Scientist: The target is a SAP domain-containing protein from Negativicutes, possibly just one domain of it: MIIKEIRKFANEKGIVLPKKATKEVLIHTIQVAEGNNSCYATKKICYDHSCLWHEDCRKTFKNKKSHE
The binder is an antibody Fv, numbered sequentially along each chain, and it starts as: VH: QVQLQQSGGGLVQPGGSMKIFCAASGFMSSFKVMDWVRQSPEKGLEWVAEIEKDGDDFETYYAESVKGRFTITRDDSKSRMSLQMNSLRAEDTGIYYCSGDEGYDEYWGQGTTVTVSS VL: DIQLTQTPLSLPVSLGDQASISCRSSQSVFEYNGEAYLHWYLQKPGQSPKLLIYKNTNLASGVPDRFSGSGSGTDFTLKISSVEAEDLGVYFCSQLGSTITFGGGTKLEIK

In silico complex, binder last:
């Protein structure tokens, strides 16, 4: 999911997102605003298949570890 | 060390158009975000426009005061960012700075003056 | 848009003095993971602004540790523990919400 789609999703729900923020910050802000856990890209394996971020979450987690 | 070098600017009549440029001495593709910020005695520092990397595309954002009149573009192959300014007004007068963000580092150009006056 | 009000407008100091600059926002500044999205800039005469502090408390590259930022919500402070000649100029706060806005500036100058 690209930043354009993330910002569009937030705008449609009236969720304010910051400028100059990482994708992780944007998605965590949405998760918190919707009363969900801010779990995006914090776990190697996620079993919540109803999560909008499921596929992107795994990819971003892997990329974070490879840059550490 | 990356340096941002600006060019363009000068005097233009109200209703006129102008294009200003920001060139990187290094690898511009490393900037996730680049901005235009203007400064005037009356309004101080004022954010104008931003261009943000989003995969292989760029997303653009504008201050309400310039939306529909200004267009930010970026060409990483030429290490150049530009701001096309149309339907210029006296209130658009100021020093225009470009900036670029790379990680937690932020680089600024030297500024170029745009004067909108009859 | 979030309006930022800086005080004082002008701050005359002697070299070696401690200096304190206030930035107050019209609404709470966006916060993530305990970090407010509020930056501090220094503009020296004839130069472009330069980032001093990002996200309230983090020193930008090459900025000496005599600079510090603090605050939360709507009230933020930049402190300089011992003013040096190279610190003179105009200080701006900036917030990064749905738009980017700047404070009106605080001029740090020699008495």
């Amino acid at each position: 999911m690209i930043i354009k789609e993330i910002r569009k999703f937030a705008n449609e729900k009236g969720i304010v997102l910051p400028k100059k923020a990482t994708k992780e910050v944007l998605i965590h802000t949405i998760q918190v605003a919707e009363g969900n856990n801010s779990c995006y890209a914090t776990k190697k394996i996620c079993y919540d298949h109803s999560c909008l971020w499921h596929e992107d979450c795994r990819k971003t987690f892997k990329n974070k570890k490879s840059h550490e | 060390q990356v340096q941002l070098q600006q060019s363009g600017g000068g005097l233009v009549q109200p209703g006129g158009s102008m294009k200003i440029f920001c060139a990187a001495s290094g690898f511009m593709s490393s900037f996730k975000v680049m901005d235009w910020v203007r400064q005037s005695p009356e309004k101080g520092l004022e954010w104008v426009a931003e261009i943000e990397k989003d995969g292989d595309d760029f997303e653009t954002y504008y201050a309400e005061s310039v939306k529909g009149r200004f267009t930010i573009t970026r060409d990483d192959s030429k290490s150049r960012m530009s701001l096309q300014m149309n339907s210029l007004r006296a209130e658009d007068t100021g020093i225009y700075y470009c900036s670029g963000d790379e990680g937690y580092d932020e680089y600024w150009g030297q500024g170029t003056t745009v004067t909108v006056s009859s | 848009d979030i309006q930022l009000t800086q005080t004082p407008l002008s701050l005359p100091v002697s070299l070696g003095d401690q200096a304190s600059i206030s930035c107050r926002s019209s609404q709470s500044v966006f916060e993530y993971n305990g970090e407010a999205y509020l930056h501090w800039y220094l503009q020296k005469p004839g130069q472009s602004p330069k980032l001093l502090i990002y996200k309230n408390t983090n020193l930008a590259s090459g900025v000496p540790d005599r600079f510090s930022g603090s605050g939360s919500g709507t009230d933020f402070t930049l402190k300089i523990s011992s003013v040096e000649a190279e610190d003179l100029g105009v200080y701006f706060c900036s917030q990064l919400g749905s738009t980017i806005t700047f404070g009106g500036g605080t001029k740090l100058e020699i008495k």
Where does it sit?

Colleague: On the target loop from V16 to T22, and on nearby, mostly helical residues including I3, K4, R7, V25 and H28. The structures are computed rather than measured, so every effect on binding is a prediction.

Scientist: What happens with D to W at heavy-chain position 101, plus S to W at light-chain position 98?

Colleague: That mutant underperforms the start in silico. Heavy-chain D101 forms a salt bridge with target K20, and the backbone of light-chain S98 hydrogen-bonds to target K19. With the tryptophans, no reliable pose emerges. Lost charge or added bulk could be responsible.

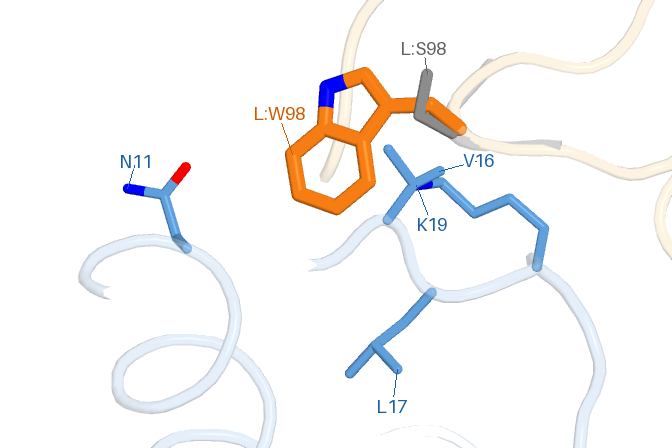
Light-chain S to W at position 98 near target N11, V16, L17 and K19, with the old side chain gray, the new one orange and the target blue. In every panel, a dashed line is a polar contact in that particular model; the discussion ignores those that don't recur across predictions.

Scientist: And light-chain Y to E at position 37 with I to T at position 100?

Colleague: In silico it underperforms badly. Light-chain Y37 rests against target P18, and light-chain I100 against target K19. The mutant cannot be placed with confidence, perhaps because both swaps remove nonpolar surface.

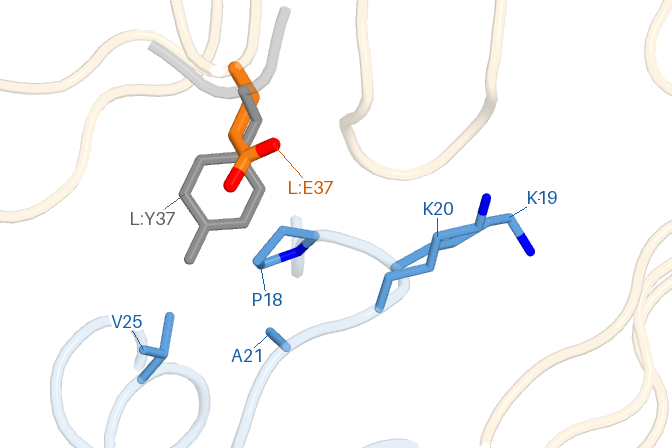
Light-chain Y to E at position 37, with target P18 to A21 and V25.

Scientist: What about Y to A at light-chain position 32?

Colleague: It underperforms by a wide margin in silico. The tyrosine lies against target V25 and H28 and hydrogen-bonds to that histidine. Alanine offers neither ring nor hydroxyl, which may be why the pose becomes uncertain.

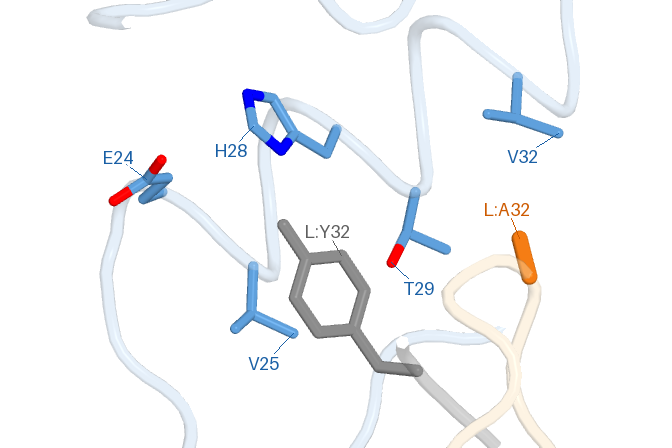
Light-chain Y to A at position 32, laid onto the earlier pose near target V25, H28 and T29.

Scientist: Suppose the light chain takes G to N at position 97 and S to G at position 98.

Colleague: This mutant outperforms the start in silico and becomes the running best. The backbone hydrogen bond from light-chain G97 to target K19 shifts to light-chain L96, while the new asparagine just grazes target V16, L17 and P18. Light-chain G98 keeps the serine's backbone bond to target K19 and adds one to the backbone of target L17. Glycine's flexibility may help the loops pair, though neither swap is isolated.

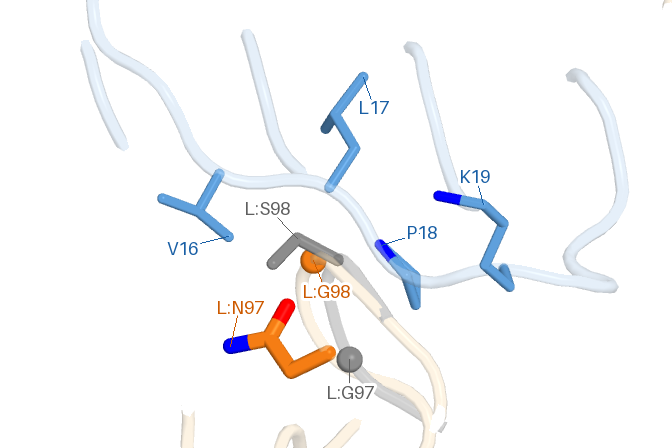
Light-chain G to N at position 97 and S to G at position 98, with target V16 to K19.

Scientist: From there, light-chain Y to G at position 37 and G to Y at position 98?

Colleague: The pair falls far below the running best in silico. Beforehand, light-chain Y37 only brushes target V25, while light-chain G98 bonds to target L17 and K19. Afterwards there is no dependable pose. Tyrosine might disturb the backbone pairing, or the new glycine might loosen its own loop.

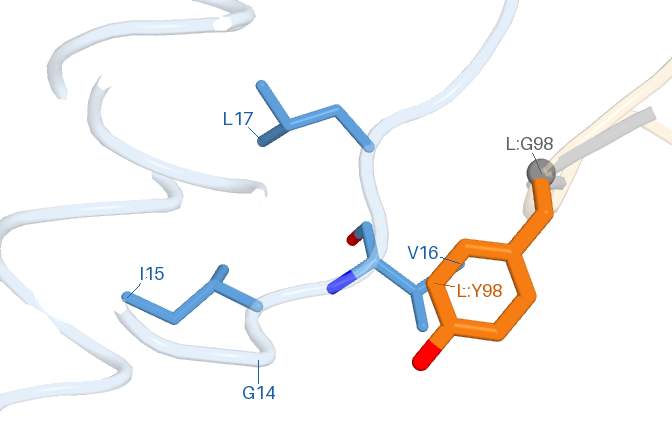
Light-chain G to Y at position 98, laid onto the earlier pose near target G14 to L17.

Scientist: How does T to W at light-chain position 99 fare?

Colleague: It underperforms in silico. The threonine hardly reaches target K19, yet tryptophan leaves the pose unresolved. A large ring may distort the binder loop, but the contacts don't settle that.

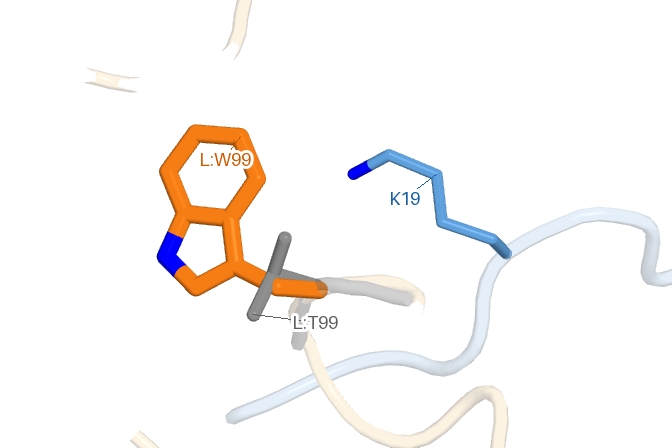
Light-chain T to W at position 99, with target K19.

Scientist: And V to Y at heavy-chain position 33?

Colleague: In silico it outperforms the running best, so it carries forward. Tyrosine keeps valine's contact with target K20 and adds a hydrogen bond to the backbone of target A21, plausibly thanks to its reach and hydroxyl. Heavy-chain E50 now meets target K20, and heavy-chain Y61 bonds to target R7. In exchange, heavy-chain D54 loses contact with target I2 and K4, and heavy-chain D101 loses packing against target K20.

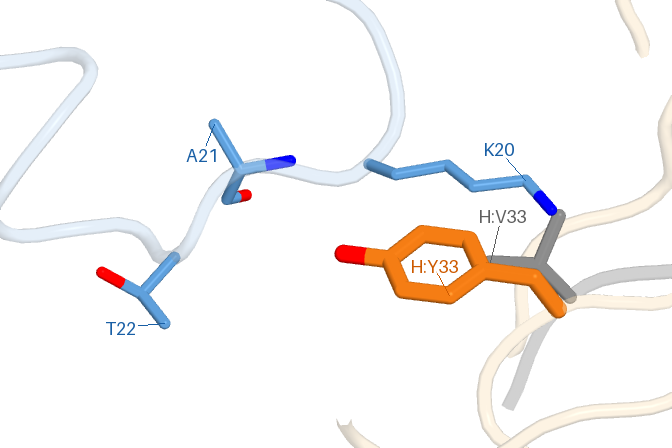
Heavy-chain V to Y at position 33, with target K20, A21 and T22.

Scientist: What of E to S at heavy-chain position 52 with L to Y at light-chain position 96?

Colleague: Together they underperform in silico. Serine gives up the glutamate's faint contacts with target I3, R7 and A21, and heavy-chain Y61 loses its bond to target R7. Light-chain Y96 keeps the leucine's contacts and adds packing against target K19, apparently without a net benefit.

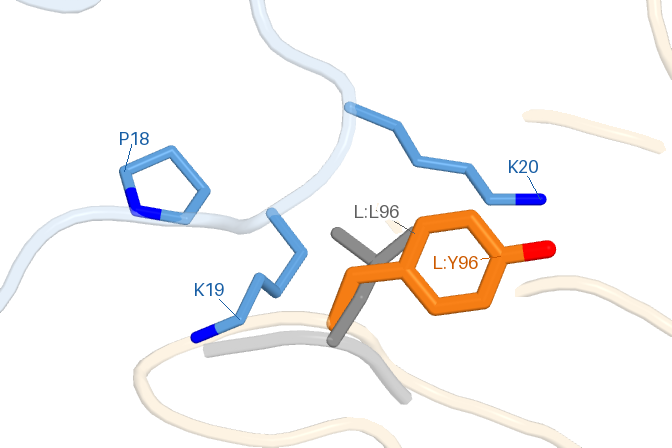
Light-chain L to Y at position 96, with target P18, K19 and K20.

Scientist: Heavy-chain D to M at position 54 and E to R at position 59?

Colleague: That mutant underperforms severely in silico. The aspartate touches target I3 and bonds to its backbone, and the glutamate lies against target K4. Their replacements yield no trustworthy pose. Methionine probably cannot keep that bond, and arginine may repel the lysine.

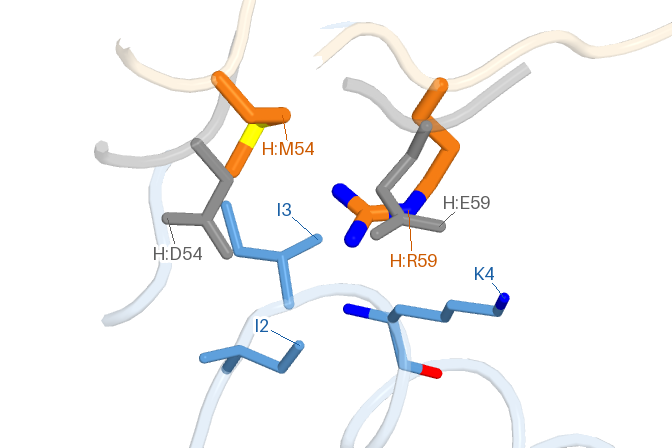
Heavy-chain D to M at position 54 and E to R at position 59, with target I2, I3 and K4.

Scientist: What does N to F at light-chain position 58 do?

Colleague: It comes out about level in silico and isn't kept. Neither side chain makes lasting contact with the target.

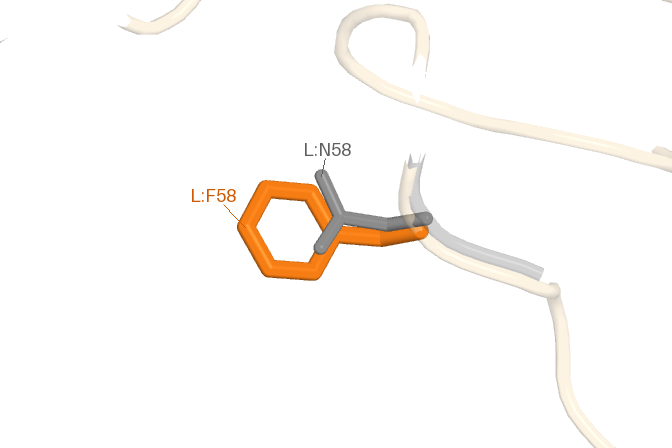
Light-chain N to F at position 58, with no target residue close enough to draw.

Scientist: And heavy-chain D to Q at position 35 with E to Y at position 59?

Colleague: The combination underperforms in silico. The aspartate's salt bridge to target K20 dwindles to a glancing touch from neutral glutamine, while tyrosine still meets target K4. Light-chain L96 gains contact with target P18, but heavy-chain D54 loses its bond to target I3. The missing charge is a plausible cause, though not isolated.

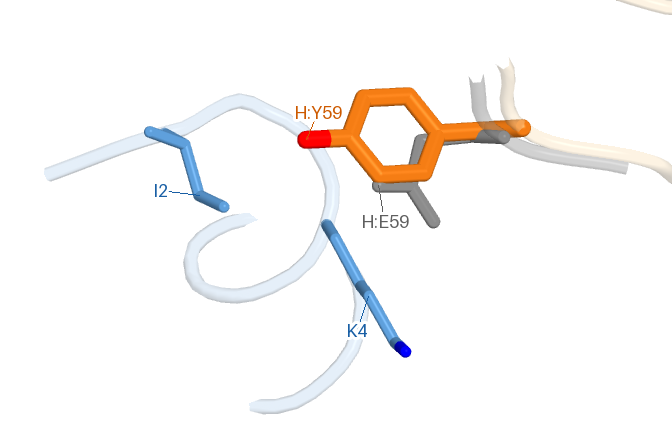
Heavy-chain E to Y at position 59, with target I2 and K4.

Scientist: How about F to R at light-chain position 30?

Colleague: Arginine underperforms in silico. Phenylalanine covers target P18, V25 and T29, whereas arginine only skims target V16 and T29. Light-chain Y32 shifts from target V25 to P18 and T29. Target K19 gains a salt bridge with heavy-chain E50 but loses heavy-chain W47 and Y61. The largely nonpolar patch seems to prefer a ring to a charge.

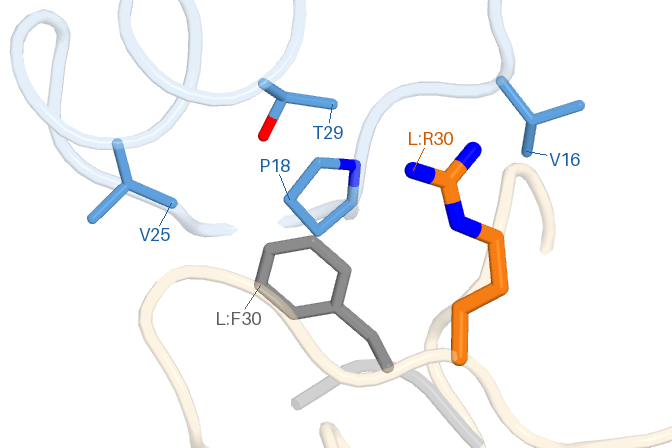
Light-chain F to R at position 30, with target V16, P18, V25 and T29.

Scientist: And D to Y at heavy-chain position 35?

Colleague: It underperforms heavily in silico. Tyrosine cannot form the salt bridge to target K20, and no convincing pose remains. Like the glutamine mutant, this suggests that the position needs a small acid.

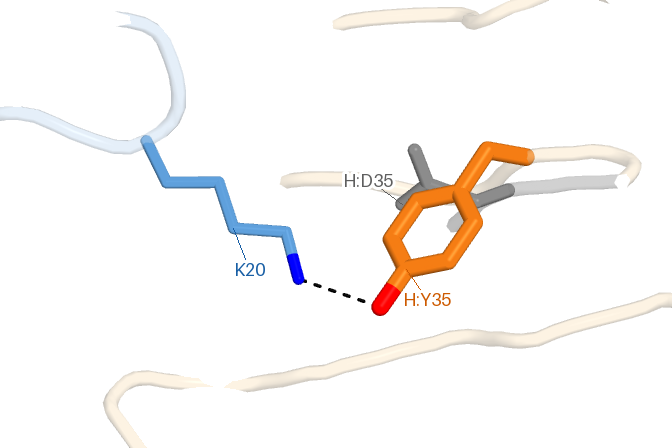
Heavy-chain D to Y at position 35, with target K20.

Scientist: What about D to W at heavy-chain position 54 with N to Y at light-chain position 97?

Colleague: In silico, this one underperforms. Tryptophan contacts target I3 and K23, tyrosine settles against target V16, L17 and P18, which asparagine only grazes, and light-chain L96 reaches target P18. But the aspartate's bond to the target I3 backbone disappears, and extra packing may not repay it.

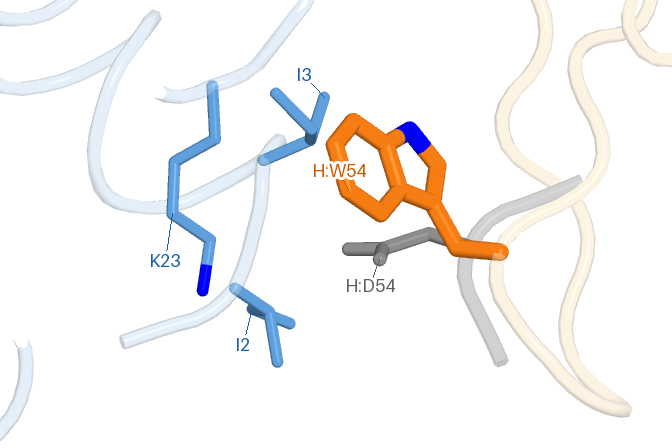
Heavy-chain D to W at position 54, with target I2, I3 and K23.

Scientist: S to G at heavy-chain position 30?

Colleague: It roughly ties in silico, so serine stays. Neither residue engages the target consistently.

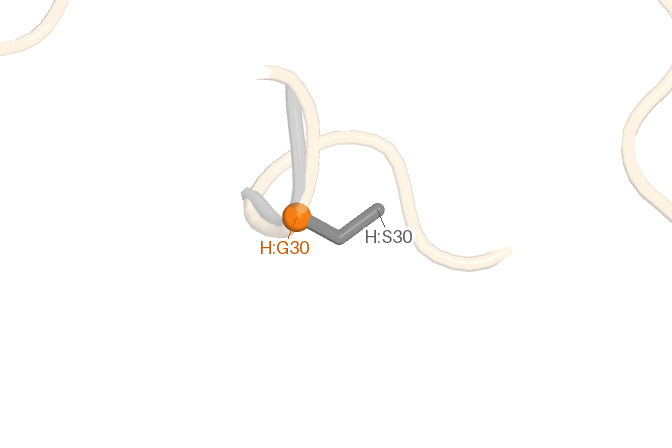
Heavy-chain S to G at position 30, with no target residue near enough to show.

Scientist: And light-chain L to V at position 96 with I to Y at position 100?

Colleague: They underperform in silico. Valine keeps the backbone bond to target K19 but loses leucine's contact with target K20. Tyrosine touches both lysines, where isoleucine meets only target K19. That lysine also loses its packing with heavy-chain Y61 and its bond to light-chain G98, suggesting a poorer fit around it.

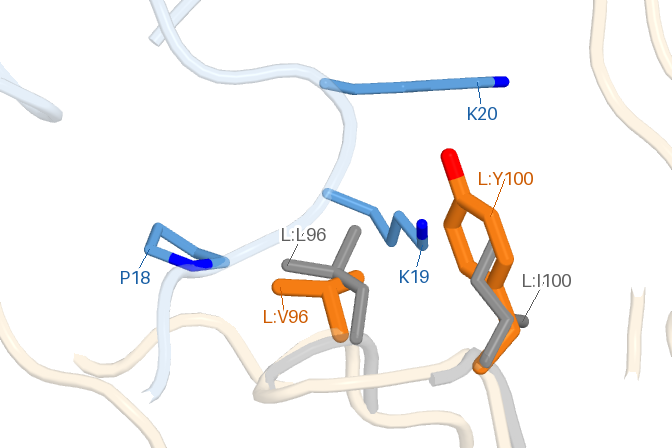
Light-chain L to V at position 96 and I to Y at position 100, with target P18, K19 and K20.

Scientist: What comes of E to Q at heavy-chain position 106 with L to F at light-chain position 38?

Colleague: The mutant outperforms in silico and becomes the running best. Heavy-chain E106, salt-bridged to target K20 at the start, has no stable contact by now, and glutamine only brushes that lysine. Light-chain position 38 has no steady contact either way, but its neighbor Y37 gains one with target A21. The effect may be indirect, and the contacts don't say which swap matters.

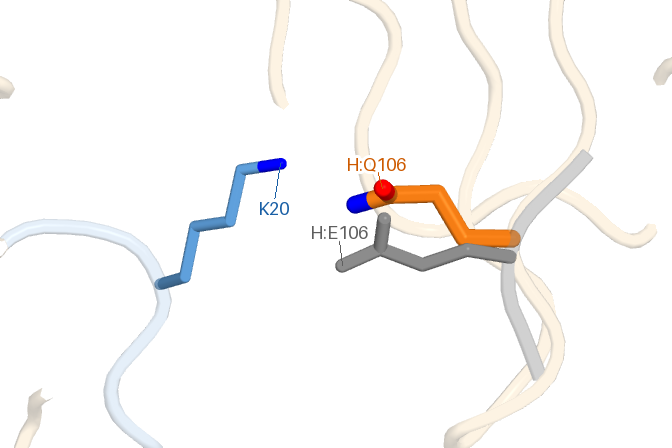
Heavy-chain E to Q at position 106, with target K20.

Scientist: And Y to F at light-chain position 32?

Colleague: It about matches the running best in silico, and tyrosine stays. Phenylalanine loses the hydrogen bond to target H28 but still lies against target V25 and H28. Given the alanine result, the ring appears to matter more than the hydroxyl.

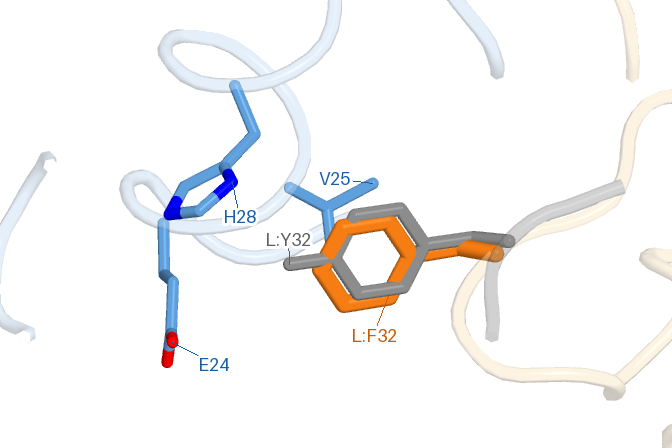
Light-chain Y to F at position 32, with target E24, V25 and H28.

Scientist: Which design is best overall?

Colleague: The one carrying heavy-chain Y33 and Q106 with light-chain F38, N97 and G98. It far outperforms the start in silico, with a moderately confident predicted interface. Its sequence is: VH: QVQLQQSGGGLVQPGGSMKIFCAASGFMSSFKYMDWVRQSPEKGLEWVAEIEKDGDDFETYYAESVKGRFTITRDDSKSRMSLQMNSLRAEDTGIYYCSGDEGYDQYWGQGTTVTVSS VL: DIQLTQTPLSLPVSLGDQASISCRSSQSVFEYNGEAYFHWYLQKPGQSPKLLIYKNTNLASGVPDRFSGSGSGTDFTLKISSVEAEDLGVYFCSQLNGTITFGGGTKLEIK

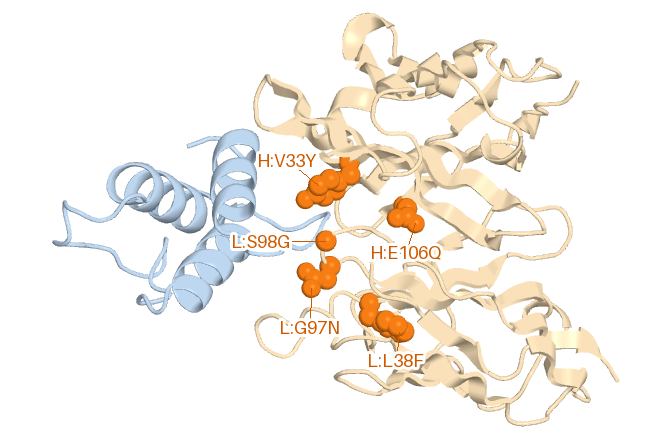
The whole final complex, with the target pale blue, the binder pale orange and side chains that differ from the start as orange spheres.

Scientist: So what does this target want from a binder?

Colleague: The predictions favor surrounding its loop lysines. Target K20 takes salt bridges from heavy-chain D35 and D101, with heavy-chain Y33 alongside, bonding to target A21. Target K19 lies among aromatic and aliphatic side chains: heavy-chain W47 and Y61, and light-chain L96 and I100. Light-chain L96 and the small G98 pair with the target loop's backbone.

They also favor aromatic rings at light-chain positions 30, 32 and 37, over target P18, V25, H28 and T29, and acids at heavy-chain positions 54 and 59, by target I3 and K4. They argue against replacing heavy-chain D35, putting a positive charge at light-chain position 30, removing the ring at light-chain position 32, or adding bulky aromatics at light-chain positions 96 to 100. Many of these preferences come from paired swaps, so the clearest are those at heavy-chain positions 33 and 35 and light-chain positions 30, 32 and 99.